The binder covered a helical surface of a DinB-like domain-containing protein from Balneolaceae. Two stretches of the target, distant in sequence, formed a patch of alanine, valine, leucine and isoleucine there, accompanied by tyrosines and many charged side chains.

Target sequence: MTDQEVTQEQYEQLIDDVSYLGDEAEALQYVIDRVPYSEDPPEGRSIYSTLKLIDHAQINYYRPIIEQIFSENRLIDLSHFEDYKDTFELDADDEKDVQKALRKIVKHRAALLNVLKKIPLIDWERGVKSKSGRVISLYDFVQGMVREERAHLKEIADLILIYQNEKLAQKEINAKAKNRQSN

Starting minibinder, 93 residues: MTLPEEANEILDNPEGATTEDVDMVVAFLFVLQMSSDDAPKEEKEKFLKKIKEAKKLVEDHFENNTFDDPEQAEEDRKRMLKILKGTEKKVKQ

A model of the two together, with the target as the first chain:
């Protein structure tokens, strides 16, 4: 147990923040087919690869660790777990089905929310030893998950907006080329 | 933090918008929020006004039209409003 109290209001806000990924994945279904989601940017991961990384993190790192922190009567030590970024691998023959990737994120996030909603308020103060050796709460650990996910989602959003700006610029070029045809 | 012109056009002329059009407006507000951690206060205030307009768009769309599958329409309405509420919360943080 840490000495930080977790209030009902903090818990409710955290649950809303955790649900945000599911809402984001649902919304992305309606714009993602319009952008080159498989294209590798000059730096970083493609939109598709980033979506797969987000889902990999939640099913192979965050959910198992959260379940151990809640269920085991001992201090969980994060130094015993590989960073999810180091265990992530995108298969060479991956179908790159972006709609399937988004549906998996939604499904797995709903499952995680069900786990989190069963955790009594007092248990959110349970300690976990970070890789720096500092003891943080389960609340802090899940907040960290939300911050990392938001950083990944910002990368995706930035790419979507870059591609939309490129599409608008090409549309202007094409309109100028067509002015002779319209006259 | 600027909405694509296609989305603004739907907001300004909501008659005849399909559910897909309304969904696109909601999704782009959401994408812009995901991108905009460092936006100035003035941009945030303009963006919150667009979110308010989108909430009205969603409410009016589902109130003023008839749908073949009313249960699906109600689920769509709830989902879109939930996304806008969450987007609004993140911008205010």
């Amino acid at each position: 147990m840490t000495d930080q109290e977790v209030t009902q209001e903090q818990y409710e806000q955290l649950i809303d923040d955790v649900s945000y990924l599911g809402d984001e994945a649902e919304a992305l279904q309606y714009v993602i087919d319009r952008v080159p989601y498989s294209e590798d940017p000059p730096e970083g991961r493609s939109i598709y690869s980033t979506l797969k990384l987000i889902d990999h993190a939640q099913i192979n790192y965050y959910r198992p660790i959260i379940e151990q922190i809640f269920s085991e009567n001992r201090l969980i030590d994060l130094s015993h777990f590989e960073d999810y970024k180091d265990t992530f691998e995108l298969d060479a023959d991956d179908e790159k089905d972006v709609q399937k990737a988004l549906r998996k994120i939604v499904k797995h996030r709903a499952a995680l929310l069900n786990v989190l909603k069963k955790i009594p308020l007092i248990d959110w103060e349970r300690g976990v030893k970070s890789k720096s050796g500092r003891v943080i709460s389960l609340y802090d650990f899940v907040q960290g998950m939300v911050r990392e996910e938001r950083a990944h989602l910002k990368e995706i959003a930035d790419l979507i907006l870059i591609y939309q700006n490129e599409k608008l610029a090409q549309k202007e070029i094409n309109a100028k080329a067509k002015n002779r045809q319209s006259n | 933090m600027t909405l694509p012109e296609e989305a603004n056009e739907i907001l300004d002329n909501p008659e005849g918008a399909t559910t897909e059009d309304v969904d696109m407006v909601v999704a782009f507000l959401f994408v812009l929020q995901m991108s905009s951690d460092d936006a100035p206060k003035e941009e945030k205030e303009k963006f919150l006004k667009k979110i308010k307009e989108a909430k009205k768009l969603v409410e009016d769309h589902f109130e003023n039209n008839t749908f073949d599958d009313p249960e699906q329409a109600e689920e769509d309405r709830k989902r879109m409003l939930k996304i806008l509420k969450g987007t609004e919360k993140k911008v205010k943080q």

Binding was never measured, and all structures and outcomes described here were computed. The starting design met the target mainly through its second and fourth helices. Each mutant was made from and compared with the template, meaning the best design up to that point. Target residues are labelled as such, and all others belong to the binder.

## Mutant 1

The changes F28→I and M34→S, both in helix 2, were computed to be unfavorable. M34 had lain against target E24, L28, L153 and A157, whereas serine only hydrogen-bonded to target E24. Isoleucine kept the contact of F28 with target Q164 but lost target V31, and the binder shifted. Reduced nonpolar contact at either position could explain the result.

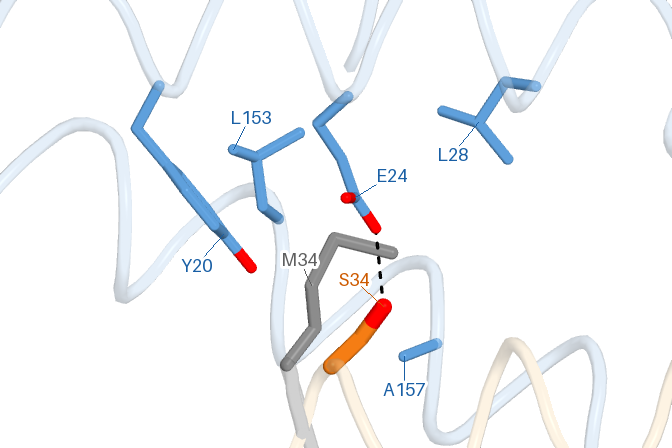
M34→S, with the old side chain in gray, the new in orange, and target E24, L28, L153 and A157 in blue. Here and below, any dashes link polar atoms that lie close in one sampled model; only those that persist from model to model count as bonds in the text.

## Mutant 2

Combining F28→Y with Q33→M in helix 2 was predicted to diminish binding. Tyrosine stayed against target V31 and hydrogen-bonded to target Q164. Methionine gave up the hydrogen bond from Q33 to target Y20 and found no lasting partner, while loop residue D37 left target K154. These losses may have outweighed the new bond.

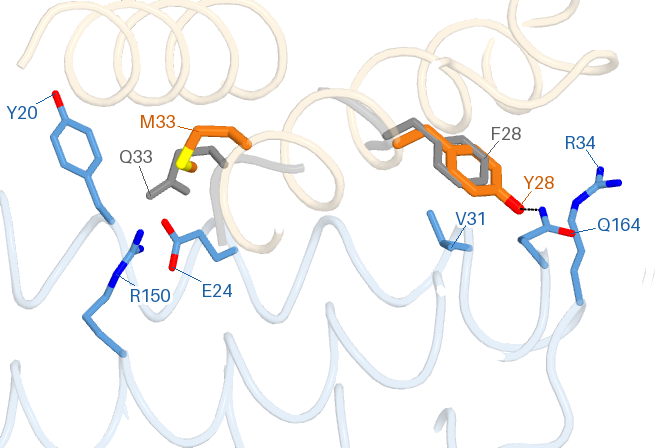
F28→Y and Q33→M near target Y20, V31 and Q164.

## Mutant 3

V31→R in helix 2 with R79→V in helix 4 was strongly disfavored by the calculation. V31 had nestled among target A157, I160 and L161, and R79 had rested on target Y30. The mutant could not be placed reliably, leaving its contacts unknown. A long, charged side chain probably suited the nonpolar site of V31 poorly, although R79→V may have contributed.

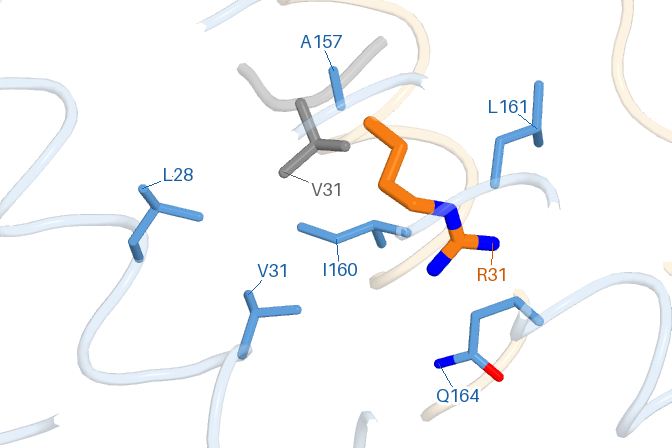
V31→R beside target A157, I160 and L161.

## Mutant 4

The predicted effect of V31→Y with K90→Y was negative. Y31 hydrogen-bonded to the backbone of target E24 and touched target L28 and A157, but lost target I160 and L161, suggesting that the ring did not fit where valine had. In helix 4, Y90 still met target Y20 and removed a positive charge near target R150. M34 parted from target E24, and D37 from target K154.

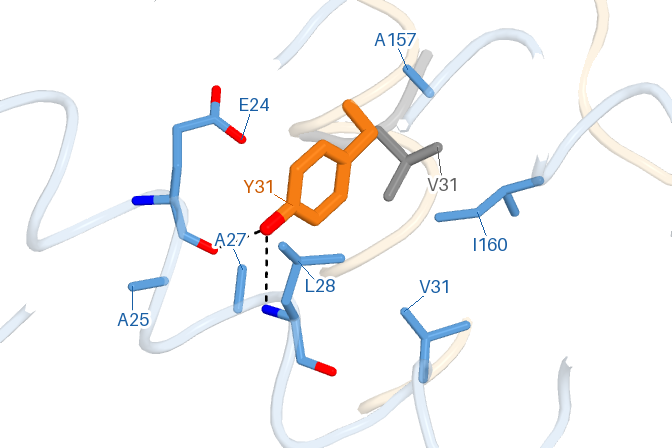
V31→Y with target E24, L28, A157 and I160.

## Mutant 5

The single change L32→V in helix 2 was predicted to boost binding. Both side chains lay against target L161, so the contacts did not explain the gain. A β-branched residue, which forks close to the backbone, may have fitted more comfortably. This mutant became the template.

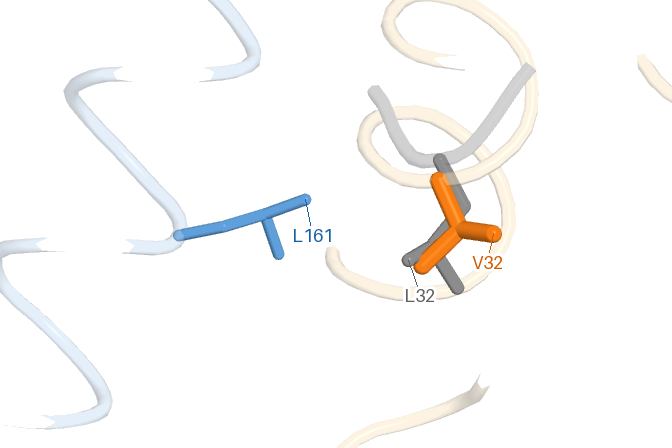
L32→V next to target L161.

## Mutant 6

V31→R together with K90→E ranked far worse. In the template, V31 met target A157, I160 and L161, while K90 touched target Y20 and formed a salt bridge with target D17, despite nearby target R150. No dependable arrangement emerged for the mutant. The recurrence of this behavior cast suspicion on R31, though that change was never made alone.

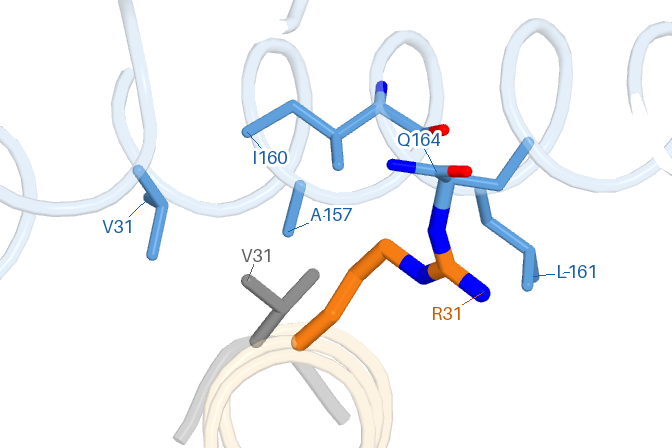
V31→R among target V31, A157, I160 and L161.

## Mutant 7

E6→R in helix 1 with D37→F in a loop was computed to be neutral. Position 6 traded a hydrogen bond to target Q164 for contact with target L168. Phenylalanine kept target K154 and added target Y20 and R150. The binder moved, bringing M1 and L3 onto the target and taking F28 off target Q164. The added contacts brought no net advantage, and neither change was kept.

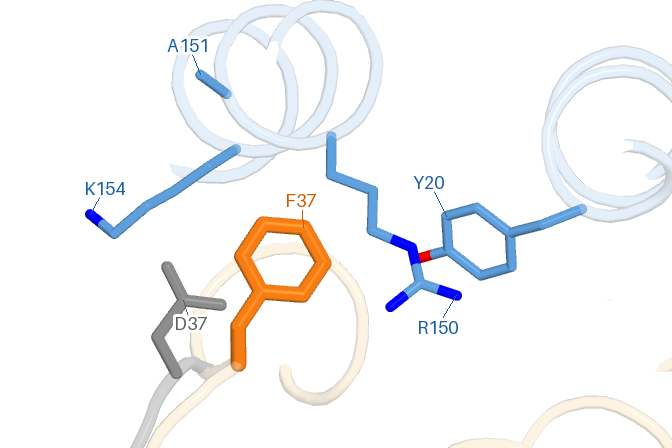
D37→F alongside target Y20, R150 and K154.

## Mutant 8

Introducing V32→W and K90→I was predicted to diminish binding sharply. Tryptophan lost the contact of valine with target L161 and settled against nothing else on the target, perhaps because it was too bulky. Isoleucine remained on target Y20 but could not preserve the salt bridge to target D17. Either loss could have been responsible.

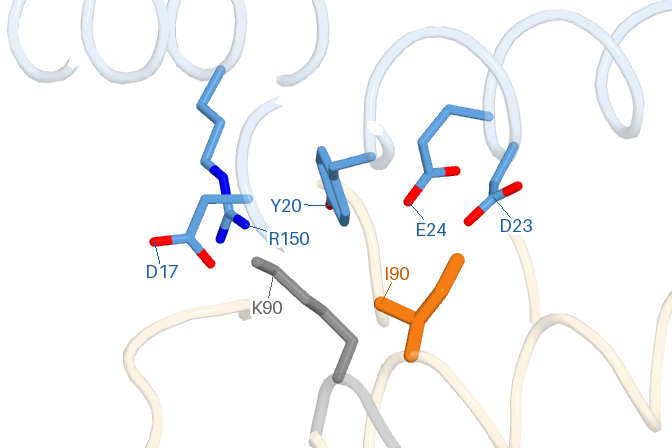
K90→I near target D17, Y20 and R150.

## Mutant 9

On its own, S35→N in helix 2 had a large negative predicted effect. Serine had sat against target A157 and hydrogen-bonded to target D158. Asparagine retained the bond but leaned on target L161 instead. V32 lost target L161, D37 lost target K154, and I83 lost target A27. The site apparently had little room for a larger side chain.

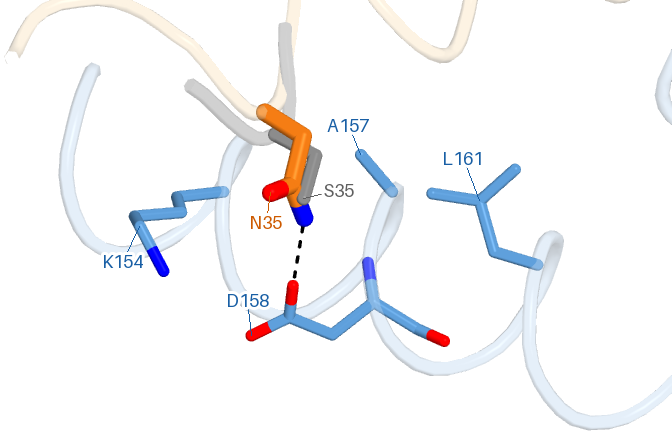
S35→N with target A157, D158 and L161.

## Mutant 10

The helix 2 changes A27→G and V32→I were favored by the calculation. Alanine had contacted target V31, which glycine only grazed, and isoleucine maintained the contact with target L161. In helix 4, K82 gained a salt bridge to target E26. Removing a methyl group at one site and adding one at the other may have improved the fit. Both changes entered the template.

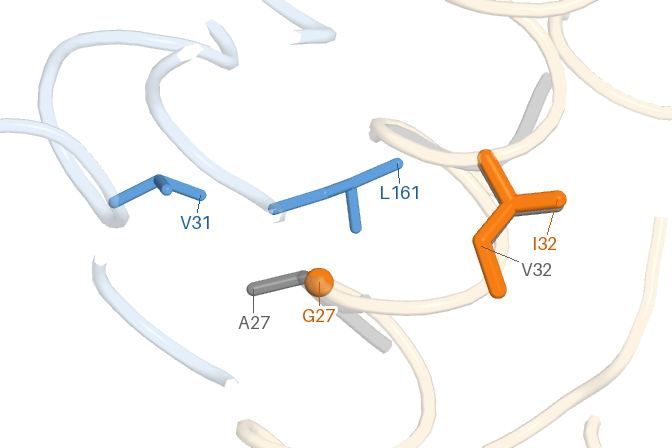
A27→G and V32→I beside target V31 and L161.

## Mutant 11

G86→K with K90→Q, both in helix 4, was computed to be highly unfavorable. Position 86 exchanged a backbone hydrogen bond to target Y20 for a salt bridge with target D23, which K82 lost as a partner. Q90 stayed on target Y20 and hydrogen-bonded to target R150, but the bridge to target D17 disappeared. The binder was displaced, separating S35 from target A157 and D37 from target K154, which probably added to the cost.

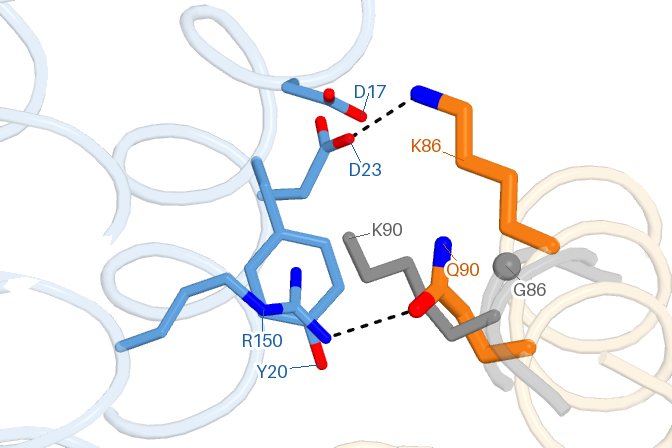
G86→K and K90→Q with target D17, Y20, D23 and R150.

## Mutant 12

The mutant carrying F30→W and V31→M in helix 2 ranked much worse. F30 had covered target E24, A27 and L28. Tryptophan swapped target A27 for target L153 and added a hydrogen bond to target E24, while methionine gained target L28 but lost target L161. The binder shifted and M34 left target L28 and A157, suggesting that its enlarged neighbors had crowded it out.

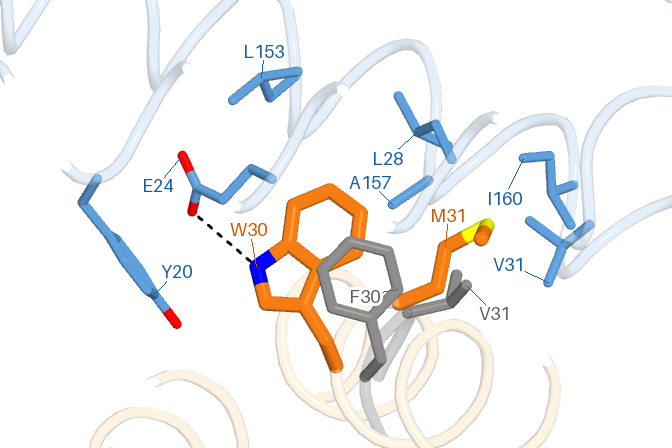
F30→W and V31→M among target E24, L28, L153 and A157.

## Mutant 13

Pairing F30→A with I83→M left predicted binding about the same. Alanine gave up target E24 and L28 and only brushed target A27. From helix 4, methionine extended the contact of I83 with target A27 to include target Y20, D23 and E24, possibly compensating for the missing ring. E6 gained a salt bridge to target R34, while K82 lost its bridge to target E26. The template was retained.

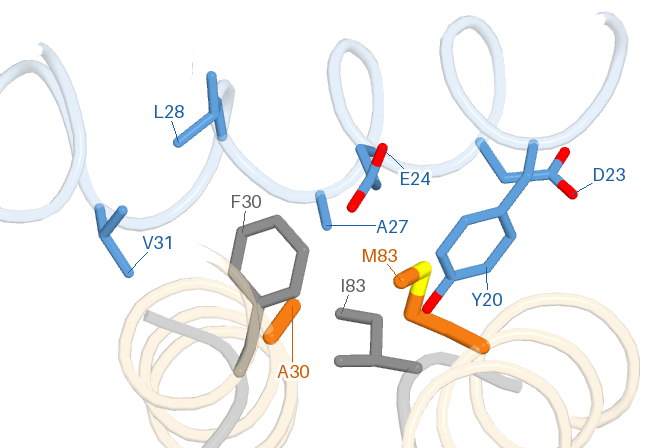
F30→A and I83→M near target Y20, D23, E24 and A27.

## Mutant 14

F28→E was neither favored nor disfavored by the calculation. The ring had rested against target L161 and Q164, whereas glutamate hydrogen-bonded to target Q164, and I32 lost target L161. The polar bond may have offset the reduced packing. The change was not carried forward.

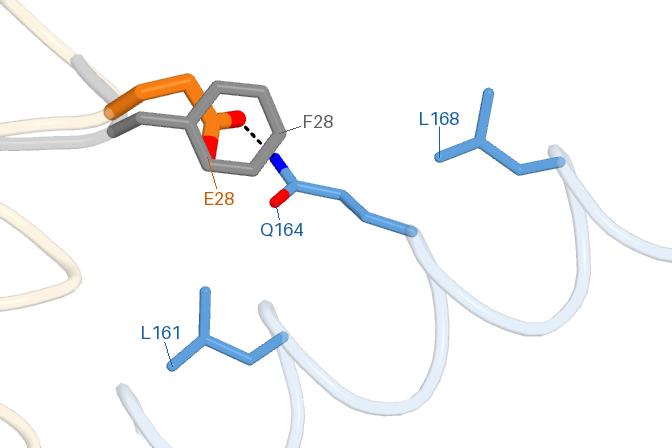
F28→E beside target L161, Q164 and L168.

## Mutant 15

The predicted effect of E6→D with M34→H was strongly negative. E6 had scarcely reached target L168, and aspartate formed a salt bridge with target R34. Histidine kept target A157 and hydrogen-bonded to target E24, but lost the contacts of methionine with target L28 and L153. S35 and D37 also lost their target partners. A rigid, polar ring was plausibly a poor substitute for a flexible, nonpolar chain.

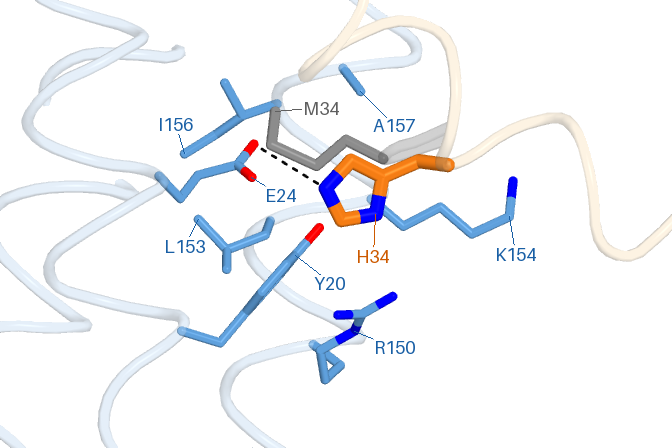
M34→H with target E24, L153 and A157.

## Mutant 16

M34→E combined with I83→Y was disfavored by the calculation. Glutamate left target L28 and A157 and formed a salt bridge with target R150, but lay close to target E24, where repulsion was likely. Tyrosine kept target A27, reached target D23 and hydrogen-bonded to target E26. The binder moved, and its losses included the bridge from K82 to target E26, so either change could have contributed.

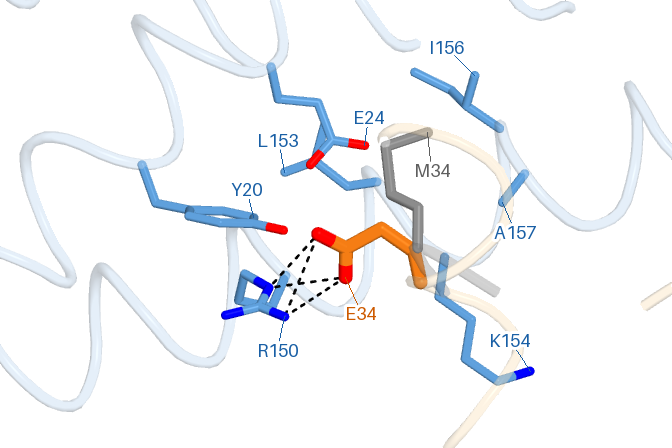
M34→E near target E24, R150, L153 and K154.

## Mutant 17

D23→Q with F30→A, both in helix 2, was computed to be favorable. D23 had lacked a stable partner in the template, whereas glutamine lay against target Y30. Alanine again gave up the contacts of the ring and merely skimmed target A27. P4 gained target Q164, and E6 and M24 gained target R34, although M34 left target A157, R79 left target Y30, and K82 left target E26. Because F30→A had been neutral alongside I83→M, glutamine may have made the difference, perhaps by removing a negative charge near an acidic surface. Neither change was isolated, and both were kept.

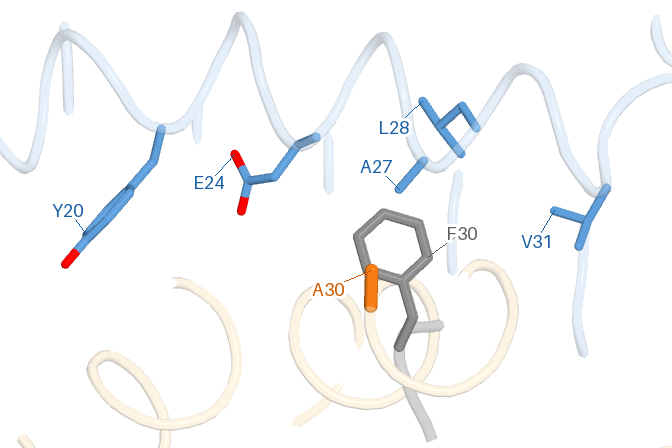
F30→A alongside target E24, A27 and L28.

## The resulting design

Mutant 17 was the best overall and ranked far better than the start, from which it differed by D23→Q, A27→G, F30→A and L32→I. Its interface was predicted with confidence.

Final sequence: MTLPEEANEILDNPEGATTEDVQMVVGFLAVIQMSSDDAPKEEKEKFLKKIKEAKKLVEDHFENNTFDDPEQAEEDRKRMLKILKGTEKKVKQ

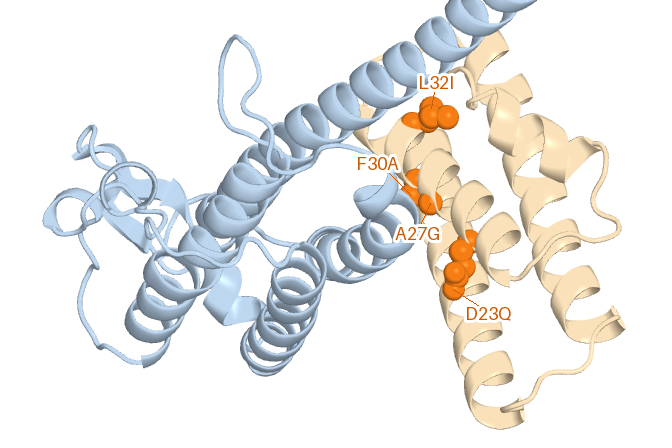
The final complex, with the target in pale blue, the binder in pale orange, and side chains that differ from the start as orange spheres.

## What the predictions favored

The predictions favored a helix 2 that presented modestly sized side chains to the nonpolar patch. These were valine at 31 against target A157, I160 and L161, a β-branched residue at 32 against target L161, and flexible methionine at 34 against target E24 and L28. Serine at 35 supplied a compact hydrogen bond to target D158. Glycine at 27, alanine at 30 and glutamine at 23, the last against target Y30, were favored only as parts of paired changes. Position 28 accepted glutamate as well as phenylalanine.

Helix 4 added I83 against target A27 and Y30, and matched the acidic target residues E26, D23 and D16 with R79, K82 and K89, respectively, though these pairings were not tested individually. K90 lay on target Y20. Every mutant replacing it ranked worse, but each carried a second change.

The calculation disfavored asparagine at 35, as well as mutants with larger or charged residues at 31, tryptophan at 32 or polar residues at 34. New hydrogen bonds and salt bridges generally did not rescue designs that disturbed this region, and the predictions favored preserving its close fit over adding bulk.